Designing a minibinder against a Microviridae nonstructural protein

How can a pair of helices cover a surface where greasy side chains lie among charges and exposed backbone? Burying hydrocarbon is generally favorable, but polar groups stripped of water need new partners. That was the problem posed to a 71-residue minibinder by a site on a nonstructural protein from unclassified Microviridae. All structures here were computer models, and all effects on binding were predicted from them, not measured.

The target sequence was: MKLSIFVVKDRATDVFGQPMFLVSSGQAVRSFTDEINRQAEDNQLYRHPDDFDLYELGEFENEEGSFTTFAPRLVTRGKDVSLTFIGKN

The binder's first parent sequence was: SQEEQDEEDMEWFLGKIEKAEQMIEDLQRELERGPSAAKRARLQQKIRVLENFRSHIIRVVERIRRARAAQ

The two are predicted to dock like this:
Amino acid sequence: MKLSIFVVKDRATDVFGQPMFLVSSGQAVRSFTDEINRQAEDNQLYRHPDDFDLYELGEFENEEGSFTTFAPRLVTRGKDVSLTFIGKN
Amino acid sequence: SQEEQDEEDMEWFLGKIEKAEQMIEDLQRELERGPSAAKRARLQQKIRVLENFRSHIIRVVERIRRARAAQ
């Protein structure tokens, strides 16, 4: 089975976070969108959504234990899925 | 199964589009009530954010559909 590899980039530090291995980009976007909008004091994605973007890096094939990677591909920007601005006004 | 998860994810995205459309409609109705200039500006900004969110989720749905068609 192939799992897709996703990372969240912190644009303020120019650093990619820990990889996530998910079955589809749909799962990744859903999870990222939920986290961006999850109100919590310790949630930096909620507090600073403009700083975080979701990228895809490649695939991991879990039966062969092999990776196929490519240049980071932008999937979703945090600012494009943040609705917290609505509550601030 | 993978097909069941994909269907659940698709339903989630379509539900978000529908919810954003409903929120936009409600805000447009508030604009029709003739609010103050300050309130009008806030309502219009909320509508812009919701429209951008909706447009992005629509693009995500189209990417998923194209990926399924290529399999």

The binder's first helix laid Asp9, Trp12 and Phe13 against the target helix around Arg30. Its second helix ran along the target from Val75, past Asp80, to the hydrophobic Phe85 and Ile86.

The first variant combined Gln45→Asn, Lys46→Trp, Asn52→Asp and Ile57→Tyr in the second helix, and predicted affinity fell sharply. Gln45 and Lys46 had rested on the target's Phe85 and Ile86, while Asn52 had hydrogen-bonded to its Asp80. No reliable pose emerged, but two acids facing each other may have contributed.

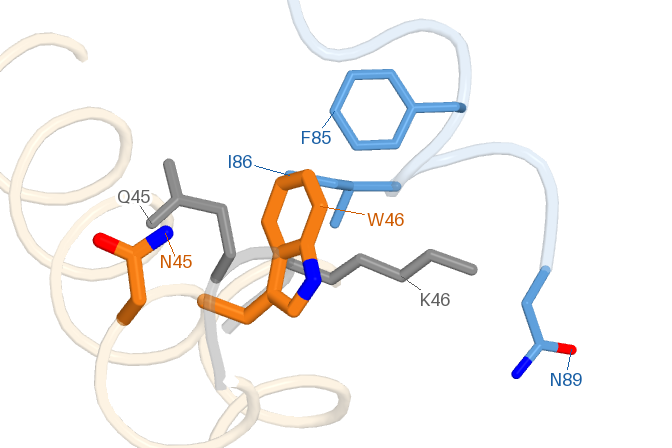
Lys46→Trp and Gln45→Asn are shown near target Phe85 and Ile86, with old side chains gray, new ones orange and target residues blue. Throughout, dashed lines are the polar contacts of just the one model drawn; only those that persist from model to model count as bonds in the text.

With Gln2→Leu, Asp6→Leu, Ile57→Lys and Arg63→Ala, predicted binding was greatly reduced. Gln2 had touched target Val23, and Arg63 had bonded to the backbone of target Val75. The new placement was uncertain, though a lysine near the target's nonpolar Val81 could have been costly.

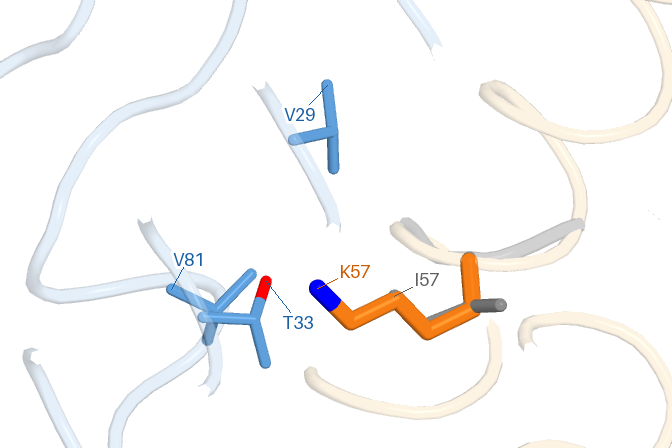
Ile57→Lys is overlaid on the parent pose beside target Val29, Thr33 and Val81.

Gln45→Leu with Val49→Ala lowered predicted affinity. Leu45 gave up the contact with target Phe85, and Ala49 reached Phe85 but no longer Ile86. Thinner coverage of this hydrophobic patch was the likely cause.

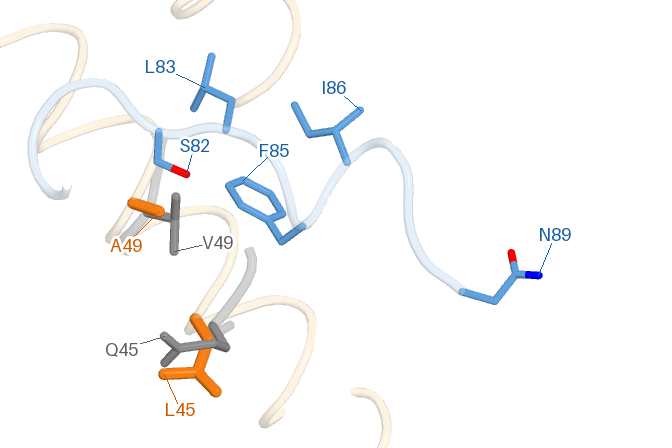
Val49→Ala and Gln45→Leu appear with target Leu83, Phe85 and Ile86.

Pairing Trp12→Glu with Lys46→Trp made the modelled interaction much weaker. Trp12 had lain against the target's Arg30 and Thr33, and Lys46 against its Ile86. Glutamate might in principle pair with arginine, but it lacks the broad face of an indole, and the complex could not be modelled with confidence.

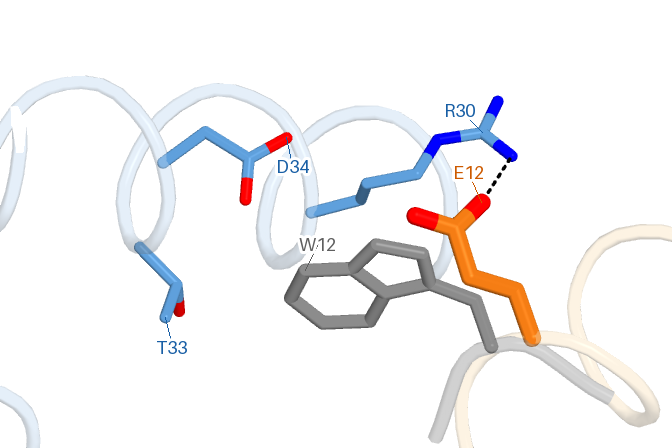
Trp12→Glu is drawn beside target Arg30, Thr33 and Asp34.

Next came Gln2→Trp, Phe13→Gln, Lys46→Met and Ile57→Gln, for which predicted affinity was far lower. The Phe13 ring had covered the target's Gly26, Val29 and Arg30. Turning hydrophobic side chains into amides plausibly hurt, although there was no dependable pose to inspect.

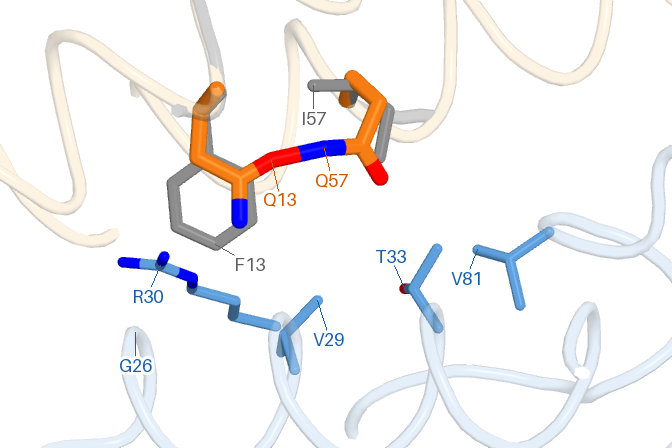
Phe13→Gln and Ile57→Gln are superimposed on the parent pose near target Gly26, Val29, Arg30 and Val81.

His56→Glu and Val60→Gln, a turn apart on the second helix, greatly improved predicted binding. Glu56 kept histidine's hydrogen bond to target Thr76 and its contact with Asp80, despite the like charge. Gln60 still leaned on target Val29 and added a hydrogen bond to the backbone of target Val75, which the binder's Arg59 now also engaged. Satisfying that backbone may have outweighed the repulsion and the packing lost at binder Gln2 and Ile64, though neither mutation was tested alone. This variant became the parent sequence.

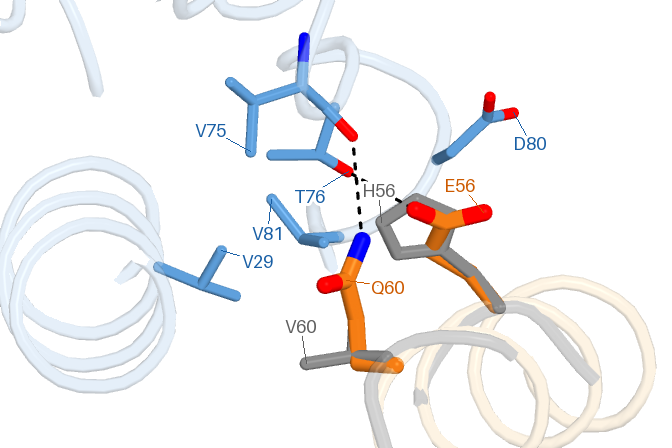
His56→Glu and Val60→Gln are shown among target Val29, Val75, Thr76 and Asp80.

On that background, Asp6→Thr with Trp12→Gln reduced predicted binding. Asp6 had only grazed target Ser24, so the more telling change was probably at position 12, where glutamine stayed on target Arg30 but lost Thr33.

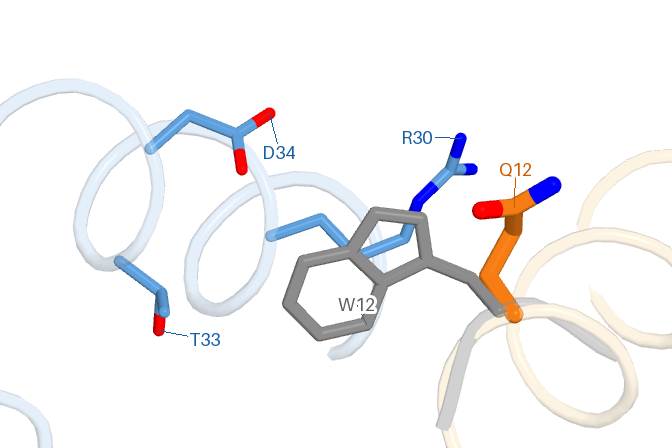
Trp12→Gln appears against target Arg30, Thr33 and Asp34.

When Trp12→Gln was joined instead by Glu56→Thr, predicted affinity fell steeply. The shorter Thr56 bonded to the backbone of target Asp80 in place of Thr76, and both Arg59 and Gln60 let go of target Val75. A new salt bridge from binder Lys16 to target Asp34 did not compensate. The larger drop than in the previous variant suggested that Glu56 supported the neighboring hydrogen bonds.

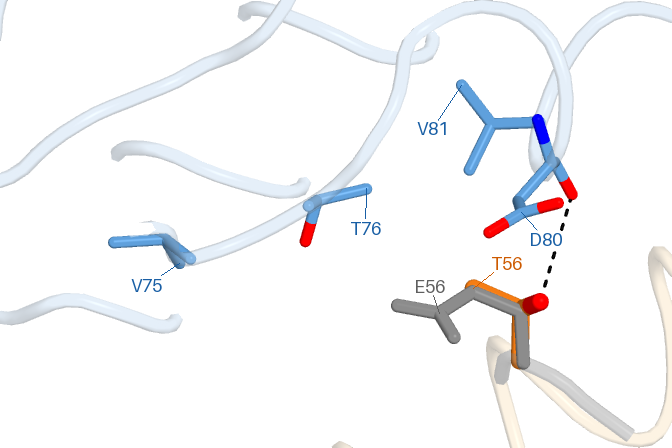
Glu56→Thr is drawn with target Val75, Thr76 and Asp80.

Gln5→His and Phe13→Gln left the modelled interaction far weaker. Gln5 had contacted target Gln27, and Phe13 had sat over target Gly26, where the absence of a side chain leaves room for a ring. As with the earlier Gln13 variant, the binder found no convincing placement, hinting that the ring mattered.

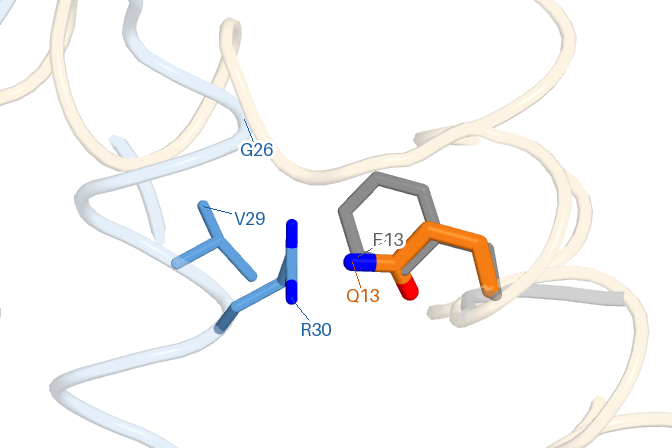
Phe13→Gln is placed on the parent pose by target Gly26, Val29 and Arg30.

After Asp9→Ser and Phe53→Thr, predicted affinity was much lower. Serine lost the aspartate's salt bridge to target Arg30 and its hydrogen bonds to Ser24 and the Gln27 backbone. Phe53 had spanned the target's Thr33, Val81 and Leu83; of these, threonine kept only Val81, while bonding to the Ser82 backbone. Either loss could have driven the result.

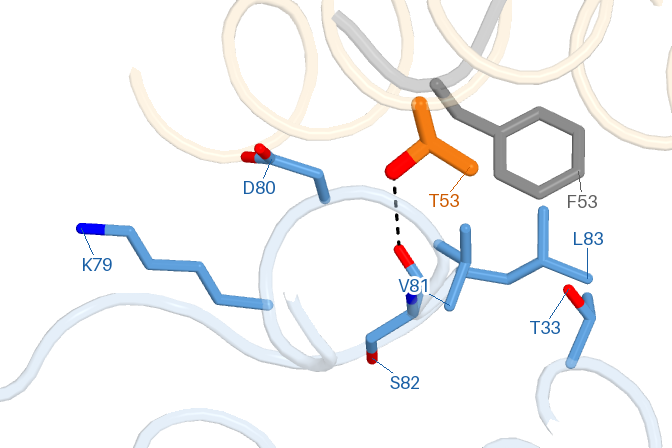
Phe53→Thr is shown amid target Thr33, Val81, Ser82 and Leu83.

Phe13→Tyr together with Gln60→Ala strongly reduced predicted binding. Tyrosine preserved the ring's packing and added hydrogen bonds to the target backbone at Gly26 and Arg30. Alanine, however, scarcely reached target Val29 and lost the bond to Val75, while binder Glu56 and Arg59 lost their hydrogen bonds too. That pointed toward position 60, without clearing the tyrosine.

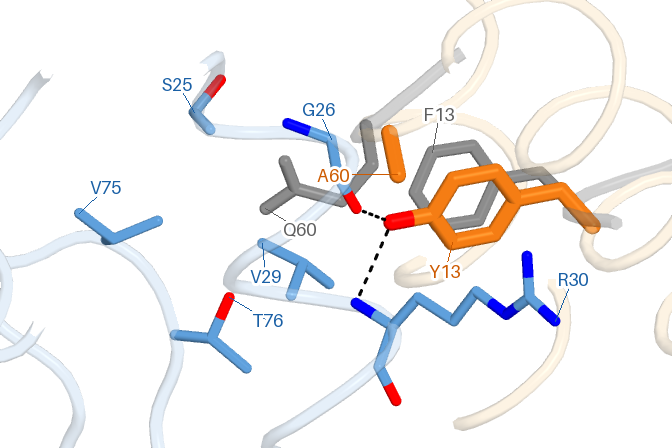
Phe13→Tyr and Gln60→Ala appear with target Gly26, Val29, Arg30 and Val75.

With Lys46→Ala and Ala70→Gln, predicted binding was essentially unchanged. Lys46 had lain across target Phe85 and Ile86 and bonded to the latter's backbone, whereas alanine merely brushed Ile86. Position 70 had no lasting contact either way. The lysine's contacts therefore seemed dispensable, and the parent sequence was retained.

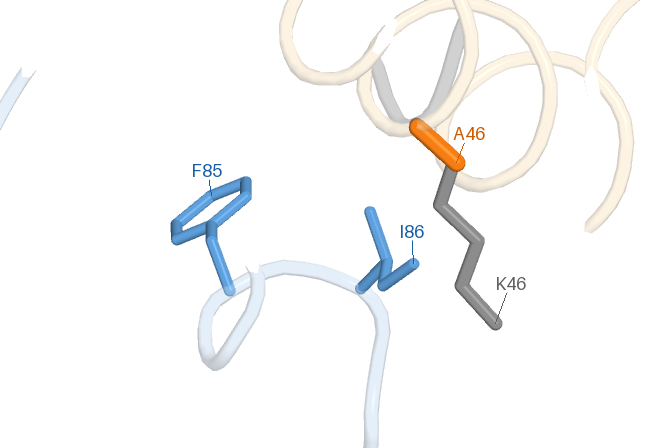
Lys46→Ala is drawn next to target Phe85 and Ile86.

The modelled interaction got weaker with Ser55→Ile and Glu56→Asn. Neither residue at 55 engaged the target. Asn56 stayed against target Asp80 but lost Thr76, and Arg59 again released target Val75. Glutamate's reach seemed worth more than relief from its charge.

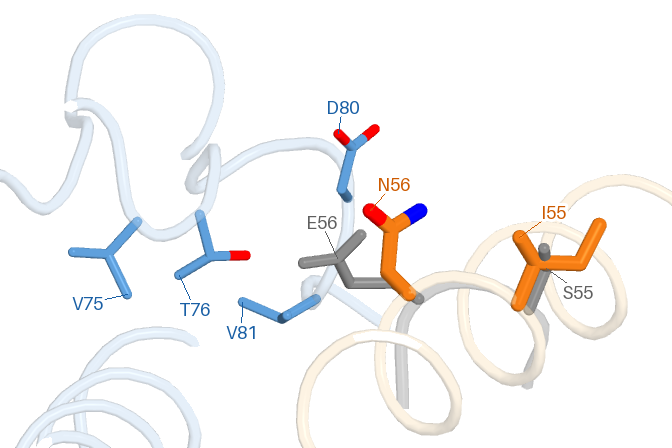
Glu56→Asn and Ser55→Ile are shown with target Val75, Thr76 and Asp80.

Another variant carried Gln2→Lys, Glu8→Ser, Lys46→Met and Arg63→Val, and predicted affinity rose. Ser8 hydrogen-bonded to target Arg30, which glutamate had hardly touched. Met46 covered target Phe85 and Ile86 with an uncharged, flexible chain suited to their hydrocarbon. Position 2 remained marginal, and Val63 gave up arginine's hydrogen bond to target Ser25. Ser8 and Met46 were plausible contributors, but the credit could not be divided. All four mutations passed into the parent sequence.

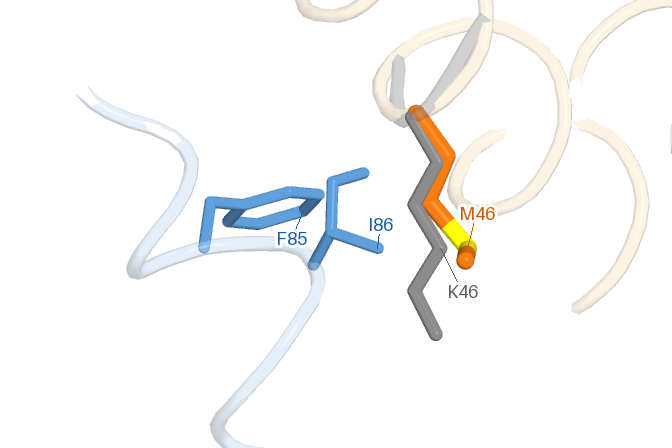
Lys46→Met appears alongside target Phe85 and Ile86.

Asp6→Tyr and Val63→Thr left predicted binding about the same and were not kept. The old residues had only skimmed the target's Ser24 and Ser25, and their replacements made no persistent contact, as befits positions at the rim.

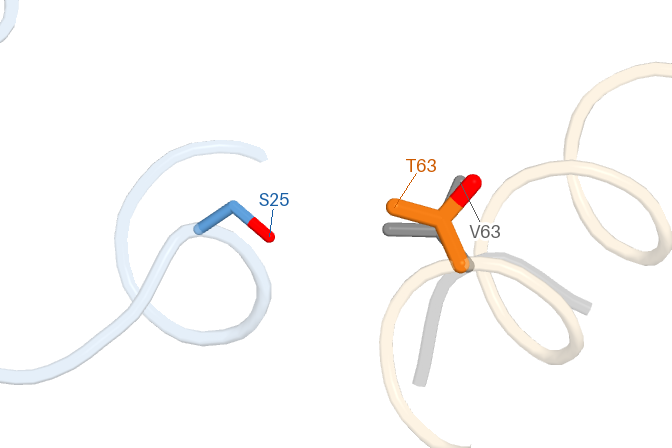
Val63→Thr is drawn with target Ser25.

Predicted affinity fell a long way with Asp9→Ala, Arg42→Gln, Phe53→Glu and Glu56→His. No trustworthy pose resulted, but the mutations removed the acid paired with target Arg30 and put a charge where phenylalanine had met target Val81 and Leu83, both likely penalties.

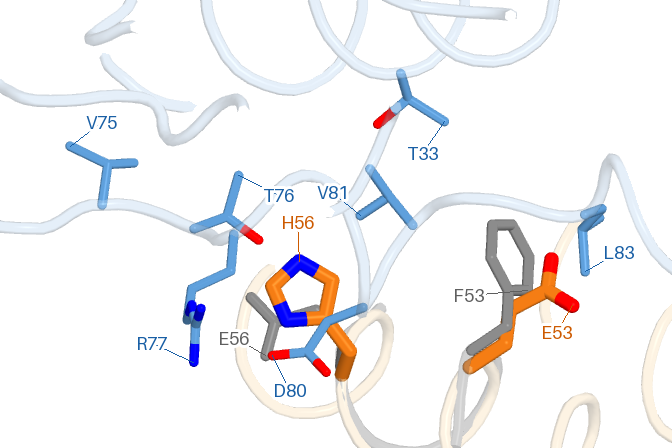
Phe53→Glu and Glu56→His are overlaid on the parent pose near target Thr76, Asp80, Val81 and Leu83.

The combination of Asp9→Gly, Met46→Phe, Phe53→Trp and Glu56→Gln also made the modelled interaction much weaker, and its geometry was unresolved. Glycine could not replace the salt bridge to target Arg30 and tends to loosen helices, while the larger rings may have crowded the target between Val81 and Ile86.

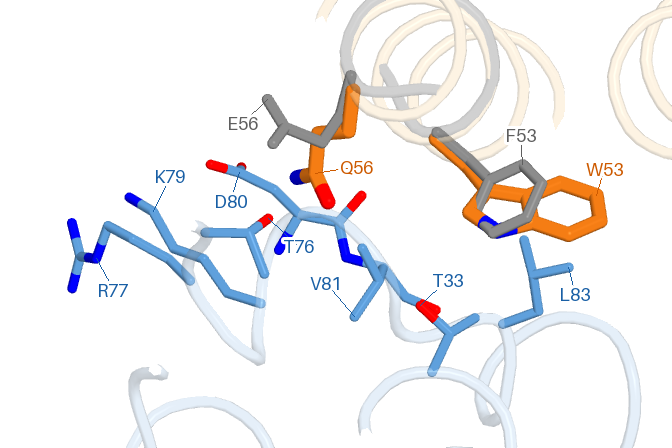
Phe53→Trp and Glu56→Gln are superimposed on the parent pose beside target Thr76, Asp80, Val81 and Leu83.

The best design overall thus carried Gln2→Lys, Glu8→Ser, Lys46→Met, His56→Glu, Val60→Gln and Arg63→Val. Its predicted affinity was far higher than the starting design's, and its interface was modelled with confidence.

Its sequence was: SKEEQDESDMEWFLGKIEKAEQMIEDLQRELERGPSAAKRARLQQMIRVLENFRSEIIRQVEVIRRARAAQ

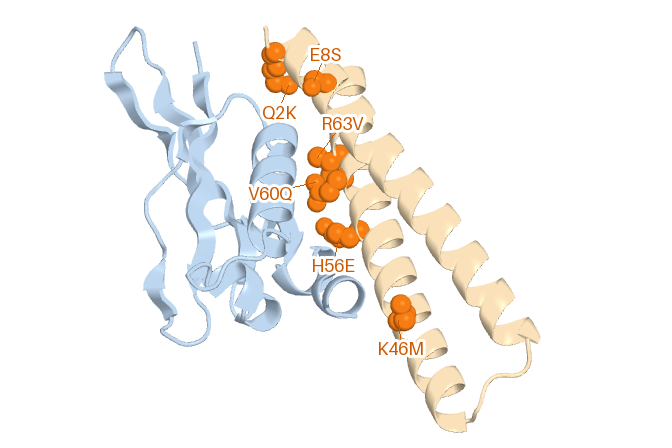
The whole complex is shown with the target pale blue, the binder pale orange and side chains that differ from the start as orange spheres.

So what did this target want? Mutations always came in groups, so preferences at single positions remained inferences. On the binder's first helix, the predictions favored an acid at 9 for target Arg30, perhaps helped by serine at 8, with tryptophan at 12 over target Arg30 and Thr33 and phenylalanine at 13 over target Gly26 and Val29.

On the second helix, they favored phenylalanine at 53 against target Val81 and Leu83, and coverage of target Phe85 and Ile86 by Gln45, Val49 and Leu50, with position 46 more forgiving. The largest predicted gain came with long polar side chains, Glu56 and Gln60, reaching target Thr76 and the Val75 backbone. The predictions argued against shortening that pair, removing the acid at 9, or trading the aromatic rings for small polar or charged side chains.